# Fitting a nanobody to a strand on a phage associated protein

The surface this nanobody covered in the models was a short strand, the loop following it and a few neighbouring patches on a phage associated protein from Neisseriaceae. Every structure and binding outcome here was computed, with nothing measured at the bench.

Target sequence: MEINRKMQNSILQHLTHHYPAEPSNDFYNELIQTYGKSEAVGNILYLEMHDLLSCNKALYIGTDIPDILWQTAQPTQKAFDFLADDGGLSAILGVVTVKLHSDTIQDLLTAKIEQADNITPTEKSRLKSLVGKMGDAALAKFTEKAIDAVTSPQIISLLQNL

Starting nanobody: QVQLQESGGGLVQAGGSLRLSCAASGSIESIWRMGWYRQAPGKQRELVAAIYSDGRIRYANSVKGRFTISRDNAANTVYLQMNSLKPEDTAVYYCNVLLRYTSGYYLAYWGQGTQVTVSS

A model of the two together, with the target as the first chain:
């Protein structure tokens, strides 16, 4: 199975267009006919792994590739937000949250940079300048990528790789 | 393991009726859905009707109002009453059973298929 971004976008567009109604079985059948079962099912499951849709699957004994019970397929909130031009409510609320707390986020990052004991003072100054130049949208995106970063070294590493 | 025994197919004139049966046996305690699919020559297999363990019923649009699915829970048998049959209903009809397996996955079992032929 190869990742196919065009197919994935058409899947998400179809699911979000039909929501809250059930998606079209004709669409799923066409997807199988166009790309083959392995590629279509693989890309649907890839989207499910990323929490962009949910679906039930049926396994026939002796087969390697499940059938998607397409009538059960539903887009998630992430799918709607992913397709929205403005990033949807998650991005709007996140931008508002960052805008309301942008000084706080910048202060937290600056404090983490100061706490780091494995980088030079020159590098600390450079990273603080980087944080000070980040706009509200960049701060929101960085925070999302660093959500599991709980230590100064992890945050420093993420900033250094920007 | 689930074994499926289908019956009731055959030849019928347009406007006529047939009743399909599918009896499930074996490890049947985890059945989530029983139903019928059909496949005409040169076409993809399509869902015709399904009945779920919670009692929900689902039909293909092409058969609504003409076909009725029902289940005898004591016998673990699903029936498809097909009325007002049309030549386009001509297909091999397959019993299908879905058993619960792991989260979001079901084990699918298929009958051998029974031919339904509707002559004009």
């Amino acid at each position: 199975m190869e990742i196919n971004r065009k197919m994935q976008n058409s899947i998400l567009q179809h699911l979000t267009h039909h929501y809250p109604a059930e998606p079209s079985n004709d669409f799923y059948n066409e997807l199988i006919q166009t790309y083959g079962k392995s590629e279509a099912v693989g890309n649907i499951l890839y989207l499910e792994m990323h929490d962009l849709l949910s679906c039930n699957k049926a396994l026939y004994i002796g087969t390697d590739i499940p059938d998607i019970l397409w009538q059960t397929a539903q887009p998630t909130q992430k799918a709607f937000d992913f397709l929205a031009d403005d990033g949807g409510l998650s991005a709007i609320l996140g931008v508002v949250t960052v805008k309301l707390h942008s000084d706080t986020i910048q202060d937290l990052l600056t404090a983490k940079i100061e706490q780091a004991d494995n980088i030079t003072p020159t590098e600390k100054s450079r990273l603080k300048s980087l944080v000070g130049k980040m706009g509200d949208a960049a701060l929101a995106k960085f925070t999302e990528k660093a959500i599991d970063a709980v230590t100064s070294p992890q945050i420093i590493s993420l900033l250094q790789n920007l | 393991q689930v074994q499926l025994q289908e019956s009731g197919g055959g030849l019928v004139q347009a406007g006529g009726s047939l009743r399909l049966s599918c009896a499930a046996s074996g490890s049947i305690e985890s059945i989530w859905r029983m139903g019928w699919y059909r496949q005409a020559p040169g076409k993809q297999r399509e869902l015709v009707a399904a009945i779920y363990s919670d009692g929900r019923i689902r039909y293909a649009n092409s058969v609504k109002g003409r076909f009725t699915i029902s289940r005898d829970n004591a016998a673990n048998t699903v029936y498809l009453q097909m009325n007002s049959l049309k030549p386009e209903d001509t297909a091999v009809y397959y019993c299908n059973v879905l058993l619960r397996y792991t989260s979001g996955y079901y084990l699918a079992y298929w009958g051998q298929g029974t031919q339904v032929t509707v002559s004009s």

Numbering runs sequentially along each chain, without an antibody scheme. The binder's CDR3 lay along the target strand, with Gly104, Tyr106 and Ala108 making backbone hydrogen bonds to target Lys57 and Leu59. Binder Trp32 and Leu98 rested against target Leu69, while binder Arg58 formed a salt bridge with target Glu22.

A script chose replacements in the binder. Each variant was built on, and compared with, the best design so far, called the template.

## 1. Y106D/Y109L

The Y106D/Y109L variant was predicted to lose binding strength against the template. Binder Tyr106 had leaned on target Asn56 and Leu69, and binder Tyr109 on target Ile61. The variant could not be placed reliably, so its contacts were unknown. Losing two rings and putting a charge near Leu69 may both have mattered.

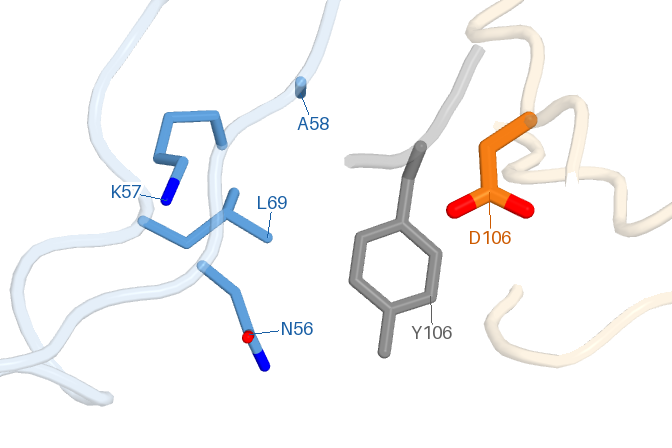
Y106D, overlaid on the template's pose near target Asn56, Lys57 and Leu69, with the old side chain gray, the new one orange and target residues blue. These views use one predicted model apiece and draw its polar contacts as dashes; some don't hold up in repeat predictions, and the text doesn't count them.

## 2. Y105F/Y106L

In the models, Y105F/Y106L appeared to compromise binding. Binder Tyr105 had covered target Lys57, Leu59 and Pro66, and no dependable arrangement emerged after the change. Both replacements removed a hydroxyl, and leucine also gave up the flat ring beside target Asn56, so the loss could not be assigned to either.

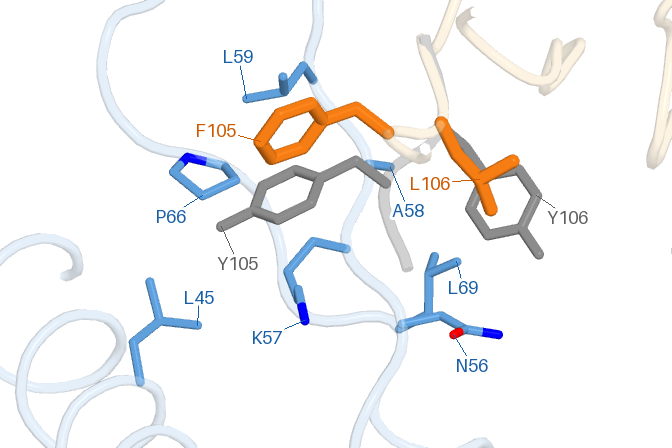
Y105F/Y106L, overlaid on the template's pose among target Asn56, Lys57, Leu59 and Pro66.

## 3. Y105W/Y106H

Y105W/Y106H was predicted to be highly favorable for binding and became the template. Binder Trp105 kept target Lys57 and Pro66 and reached Leu45, though contact with Leu59 dropped away. Binder His106 left target Leu69, retained its backbone bonds and added a hydrogen bond to target Asn56.

Elsewhere, binder Trp32 met target Asn56, binder Asn96 hydrogen-bonded to target Tyr60, and binder Tyr101 left target Leu59. A broader ring on a hydrophobic patch and a compact polar ring beside an amide were both plausible gains, but they arrived together.

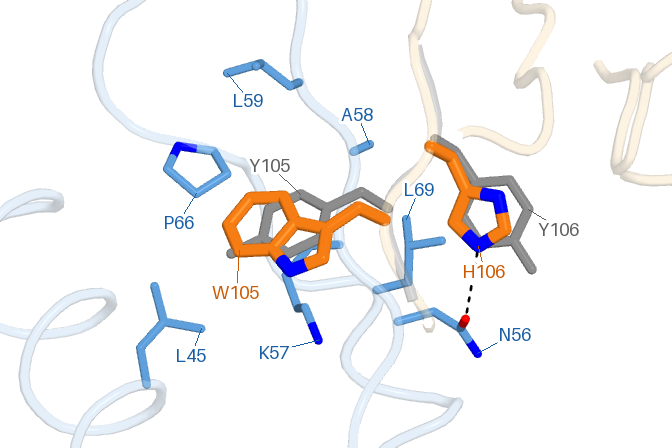
Y105W/Y106H with target Leu45, Asn56, Lys57, Leu59 and Pro66.

## 4. R58E/N96R

With R58E/N96R applied, predicted binding was sharply reduced, and the complex became uncertain. Glutamate put a negative charge where binder Arg58 had paired with the negative target Glu22. Arginine, meanwhile, replaced the small binder amide that bonded to target Tyr60. Repulsion, crowding or both could have been responsible.

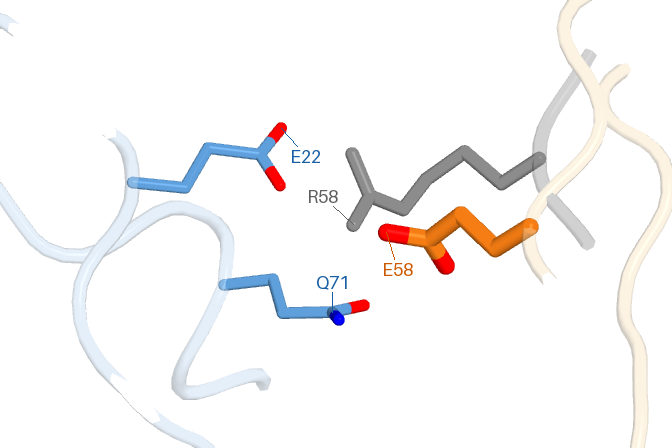
R58E with target Glu22 and Gln71.

## 5. G104D/A108F

Carrying G104D/A108F, the nanobody was expected to be a much weaker binder than the template, and it found no convincing position. Both binder sites had made backbone bonds to the target strand, and Ala108 sat against target Ala58 and Tyr60. A phenyl ring may have been too bulky there, although the aspartate could also have contributed.

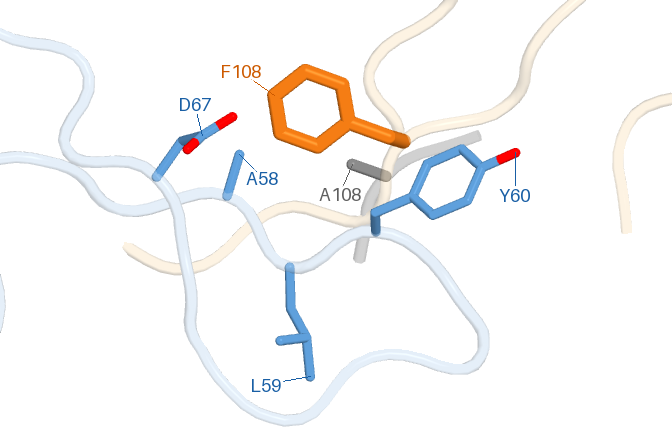
A108F beside target Ala58, Leu59 and Tyr60.

## 6. A108K/Y109F

The A108K/Y109F variant's modelled binding fell far short of the template's, with no trustworthy structure to inspect. Phenylalanine preserved the kind of ring that had met target Ile61. That made the long, charged lysine near target Ala58 and Tyr60 the likelier culprit, though it was not tested alone.

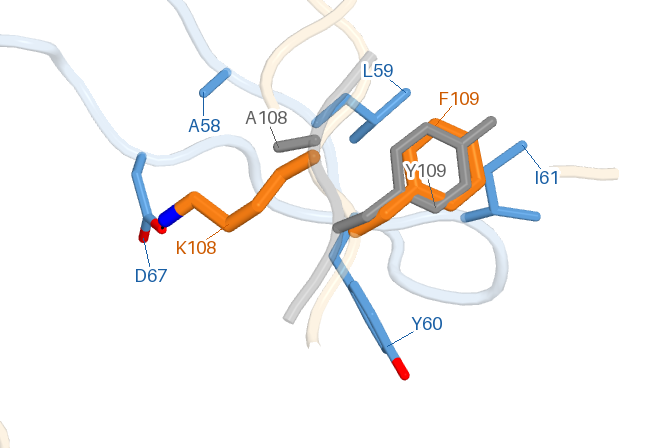
A108K/Y109F near target Ala58, Tyr60 and Ile61.

## 7. L107V

The L107V variant's computed interaction lost a great deal of strength. Binder Leu107 had only grazed target Leu59, and the variant had no reliable placement, so contacts did not explain the drop. Perhaps leucine supported the shape of CDR3 in a way that shorter, beta-branched valine could not.

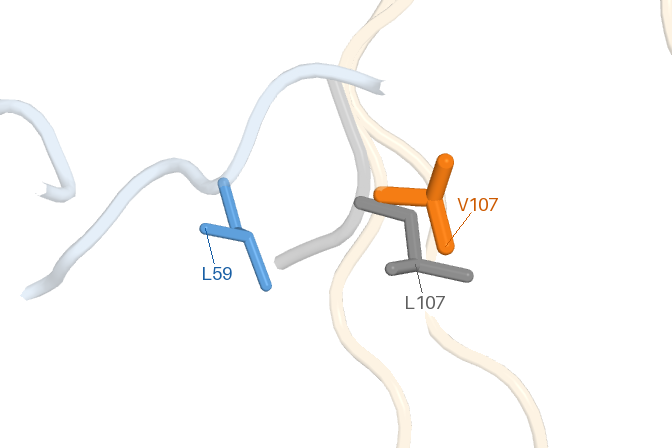
L107V, overlaid on the template's pose beside target Leu59.

## 8. G104Y/Y109I

G104Y/Y109I appeared to compromise predicted binding severely. Binder Tyr104 kept the backbone bond to target Lys57, but binder Ile109 did not maintain the old contact with target Ile61. The bond from binder Asn96 to target Tyr60 also disappeared. Loosening around this target loop was a possible cause, with neither replacement isolated.

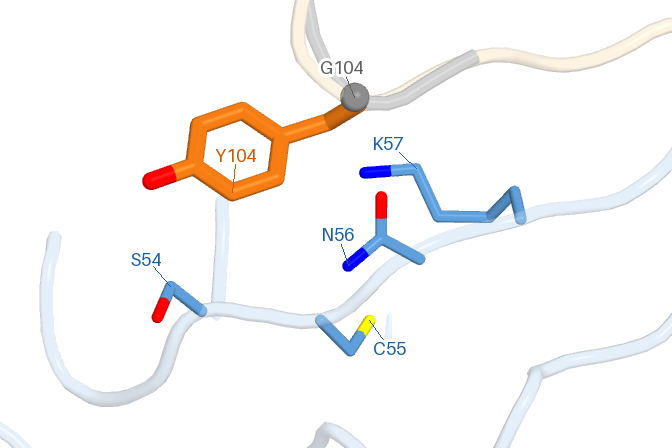
G104Y alongside target Ser54, Cys55, Asn56 and Lys57.

## 9. G104F

G104F was computed to be roughly neutral, and the template stayed. Binder Phe104 preserved the backbone bond to target Lys57 and added contact with target Ser54, to no evident benefit. The site evidently had room for a ring, hinting that bulk here had not by itself caused the previous loss.

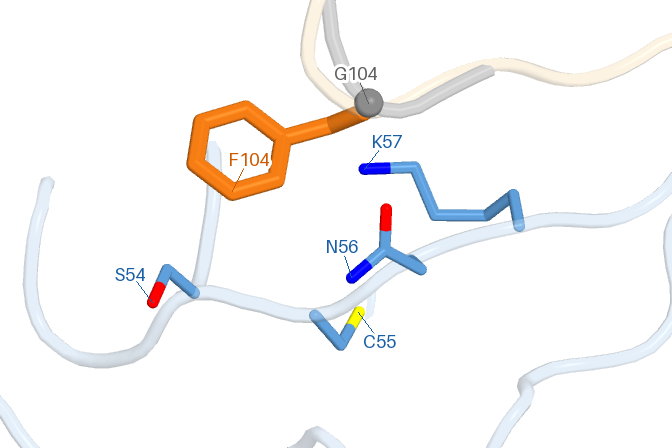
G104F alongside target Ser54, Cys55, Asn56 and Lys57.

## 10. A108G

With A108G applied, modelled binding was enhanced, and the replacement was carried forward. Binder Gly108 gave up alanine's contacts with target Ala58 and Tyr60 while keeping the backbone bond to Leu59. Fewer contacts thus accompanied a better prediction. Removing the methyl may have relieved crowding or let the paired backbones settle more comfortably.

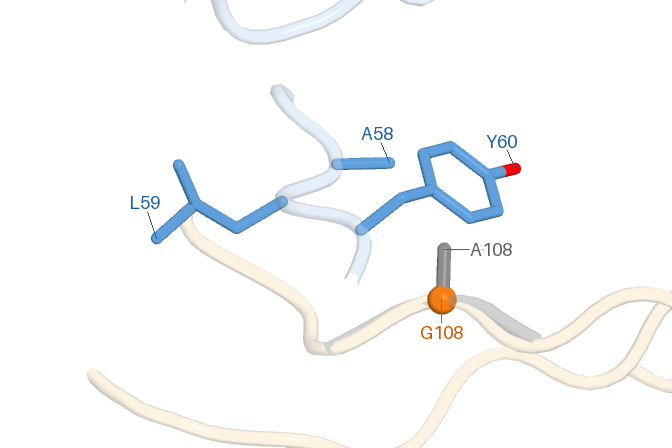
A108G next to target Ala58, Leu59 and Tyr60.

## 11. L107Q/G108N

Carrying L107Q/G108N, the nanobody was predicted to bind far more weakly, and its placement was unresolved. Glutamine replaced the hydrophobic binder residue near target Leu59, and asparagine refilled the space glycine had opened. Either could have disturbed the pairing with the target strand.

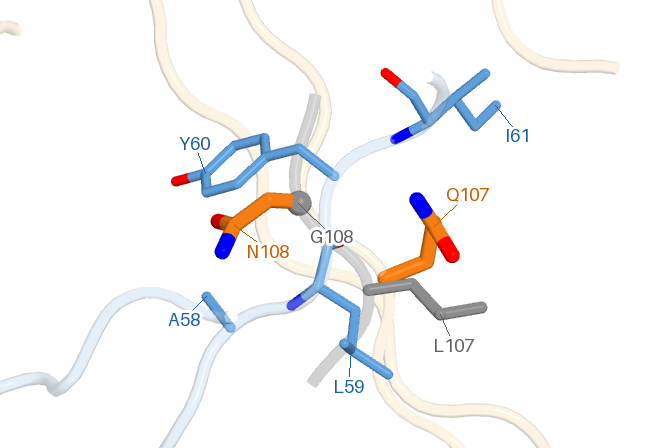
L107Q/G108N, overlaid on the template's pose along target Ala58 to Ile61.

## 12. W105Y/Y109K

The W105Y/Y109K variant's predicted binding paralleled the template's, and it was not adopted. In the template, binder Trp105 touched target Leu45, Lys57, Leu59 and Pro66; tyrosine kept all but Leu45. Binder Lys109 let go of target Ile61 and only brushed Tyr60.

Unless the replacements offset each other, neither lost contact was essential. This pointed tentatively to His106 as the source of the gain in variant 3, and left the loss in variant 8 unexplained by Ile61 alone.

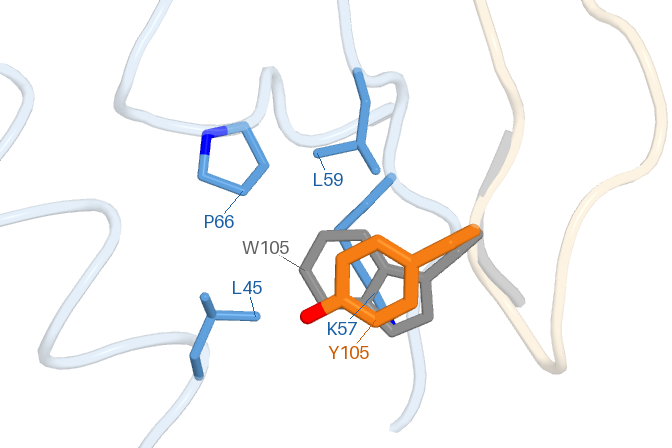
W105Y with target Leu45, Lys57, Leu59 and Pro66.

## 13. Y52L/H106W

The interaction modelled for Y52L/H106W was much weaker than the template's. Binder Trp106 kept the backbone bonds and touched target Asn56 and Ala58, but lost histidine's hydrogen bond to Asn56. Binder Leu52 lost tyrosine's faint contact with target Gln71.

Binder Trp32 and Arg58 also came away from target Leu69 and Gln71, respectively, while binder Gln44 gained a bond to the backbone of target Asn29. The larger ring may have shifted the interface, though Y52L could have shared the blame.

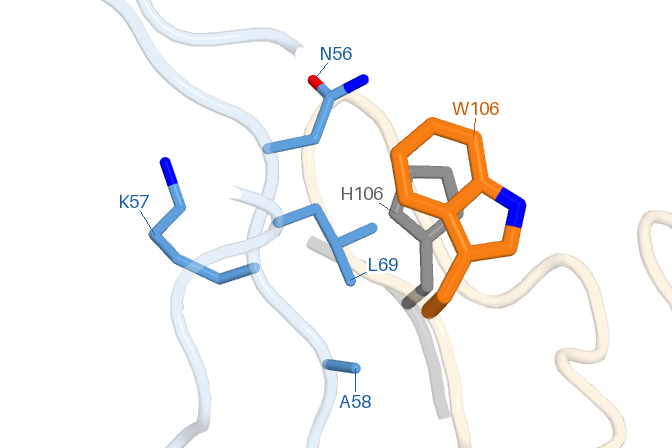
H106W among target Asn56, Lys57, Ala58 and Leu69.

## 14. R58S

In the predictions, R58S appeared to be about neutral, leaving the template unchanged. Binder Ser58 traded the salt bridge with target Glu22 for a hydrogen bond and no longer reached target Gln71. A neutral polar partner seemed sufficient for that carboxylate.

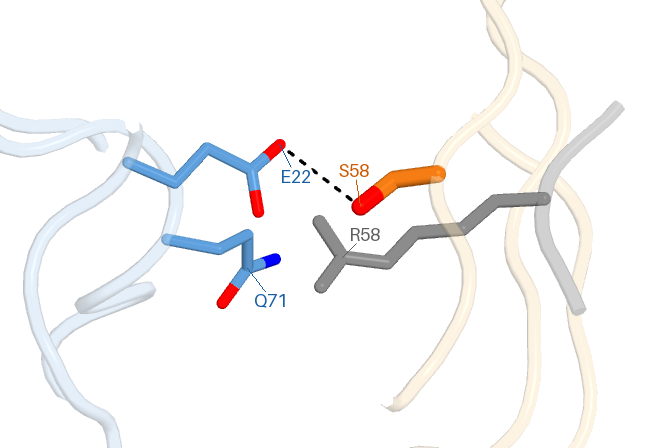
R58S with target Glu22 and Gln71.

## 15. G108T

G108T was predicted to be strongly unfavorable and gave no credible complex. Binder Gly108 had bonded through its backbone to target Leu59. This lone replacement supported the inference that space was scarce there: glycine had outperformed alanine, and every variant with something larger had fared poorly.

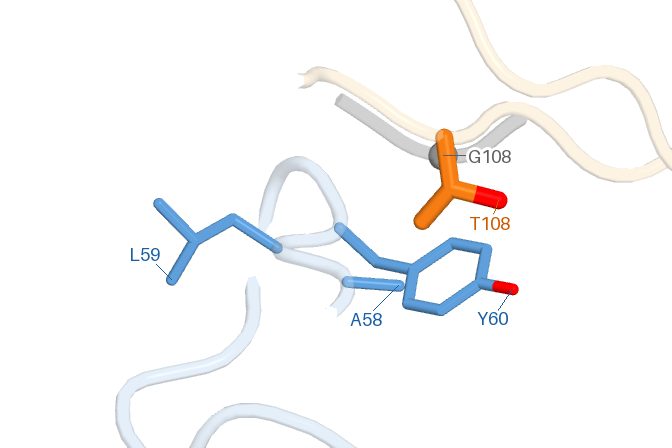
G108T, overlaid on the template's pose beside target Ala58, Leu59 and Tyr60.

## 16. S103P

With S103P applied, computed binding was roughly maintained, and the template was kept. Neither serine nor proline at this binder position touched the target consistently. The loop apparently accommodated proline's rigidity without profiting from it.

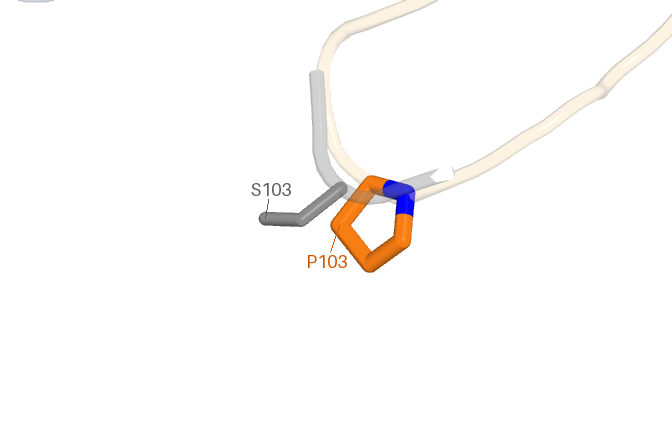
S103P, with no target residue close enough to be drawn.

## What this target wants from a binder

The best design was variant 10, carrying Y105W/Y106H/A108G. It was predicted to bind far better than the starting nanobody, with moderate confidence in its interface.

Final nanobody: QVQLQESGGGLVQAGGSLRLSCAASGSIESIWRMGWYRQAPGKQRELVAAIYSDGRIRYANSVKGRFTISRDNAANTVYLQMNSLKPEDTAVYYCNVLLRYTSGWHLGYWGQGTQVTVSS

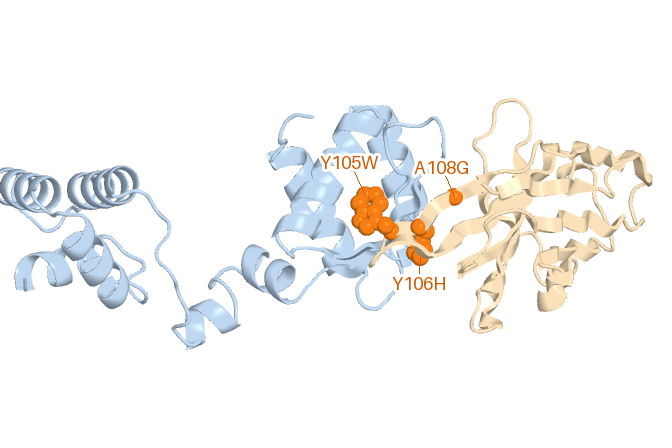
The final complex, with the target pale blue, the binder pale orange and side chains that differ from the start as orange spheres.

The predictions favor a CDR3 whose backbone, at positions 104, 106 and 108, pairs with target Lys57 and Leu59. Along that stretch of the binder, they favor tryptophan or tyrosine at 105 over target Leu59 and Pro66, histidine at 106 to hydrogen-bond with target Asn56, leucine at 107 and glycine at 108.

Around this core, binder Trp32 and Leu98 covered target Leu69, binder Asn96 and Trp110 met target Tyr60, and binder Gln44 bonded to target Asn29, though none was tested alone. Binder position 58 accepted arginine or serine opposite target Glu22, while 103, 104 and 109 each tolerated at least one substitute.

The models argue most clearly against anything larger than alanine at binder position 108 and against valine at 107. With less certainty, because they came in paired replacements, they also disfavor a negative charge facing target Glu22 and aspartate, leucine or tryptophan at binder position 106.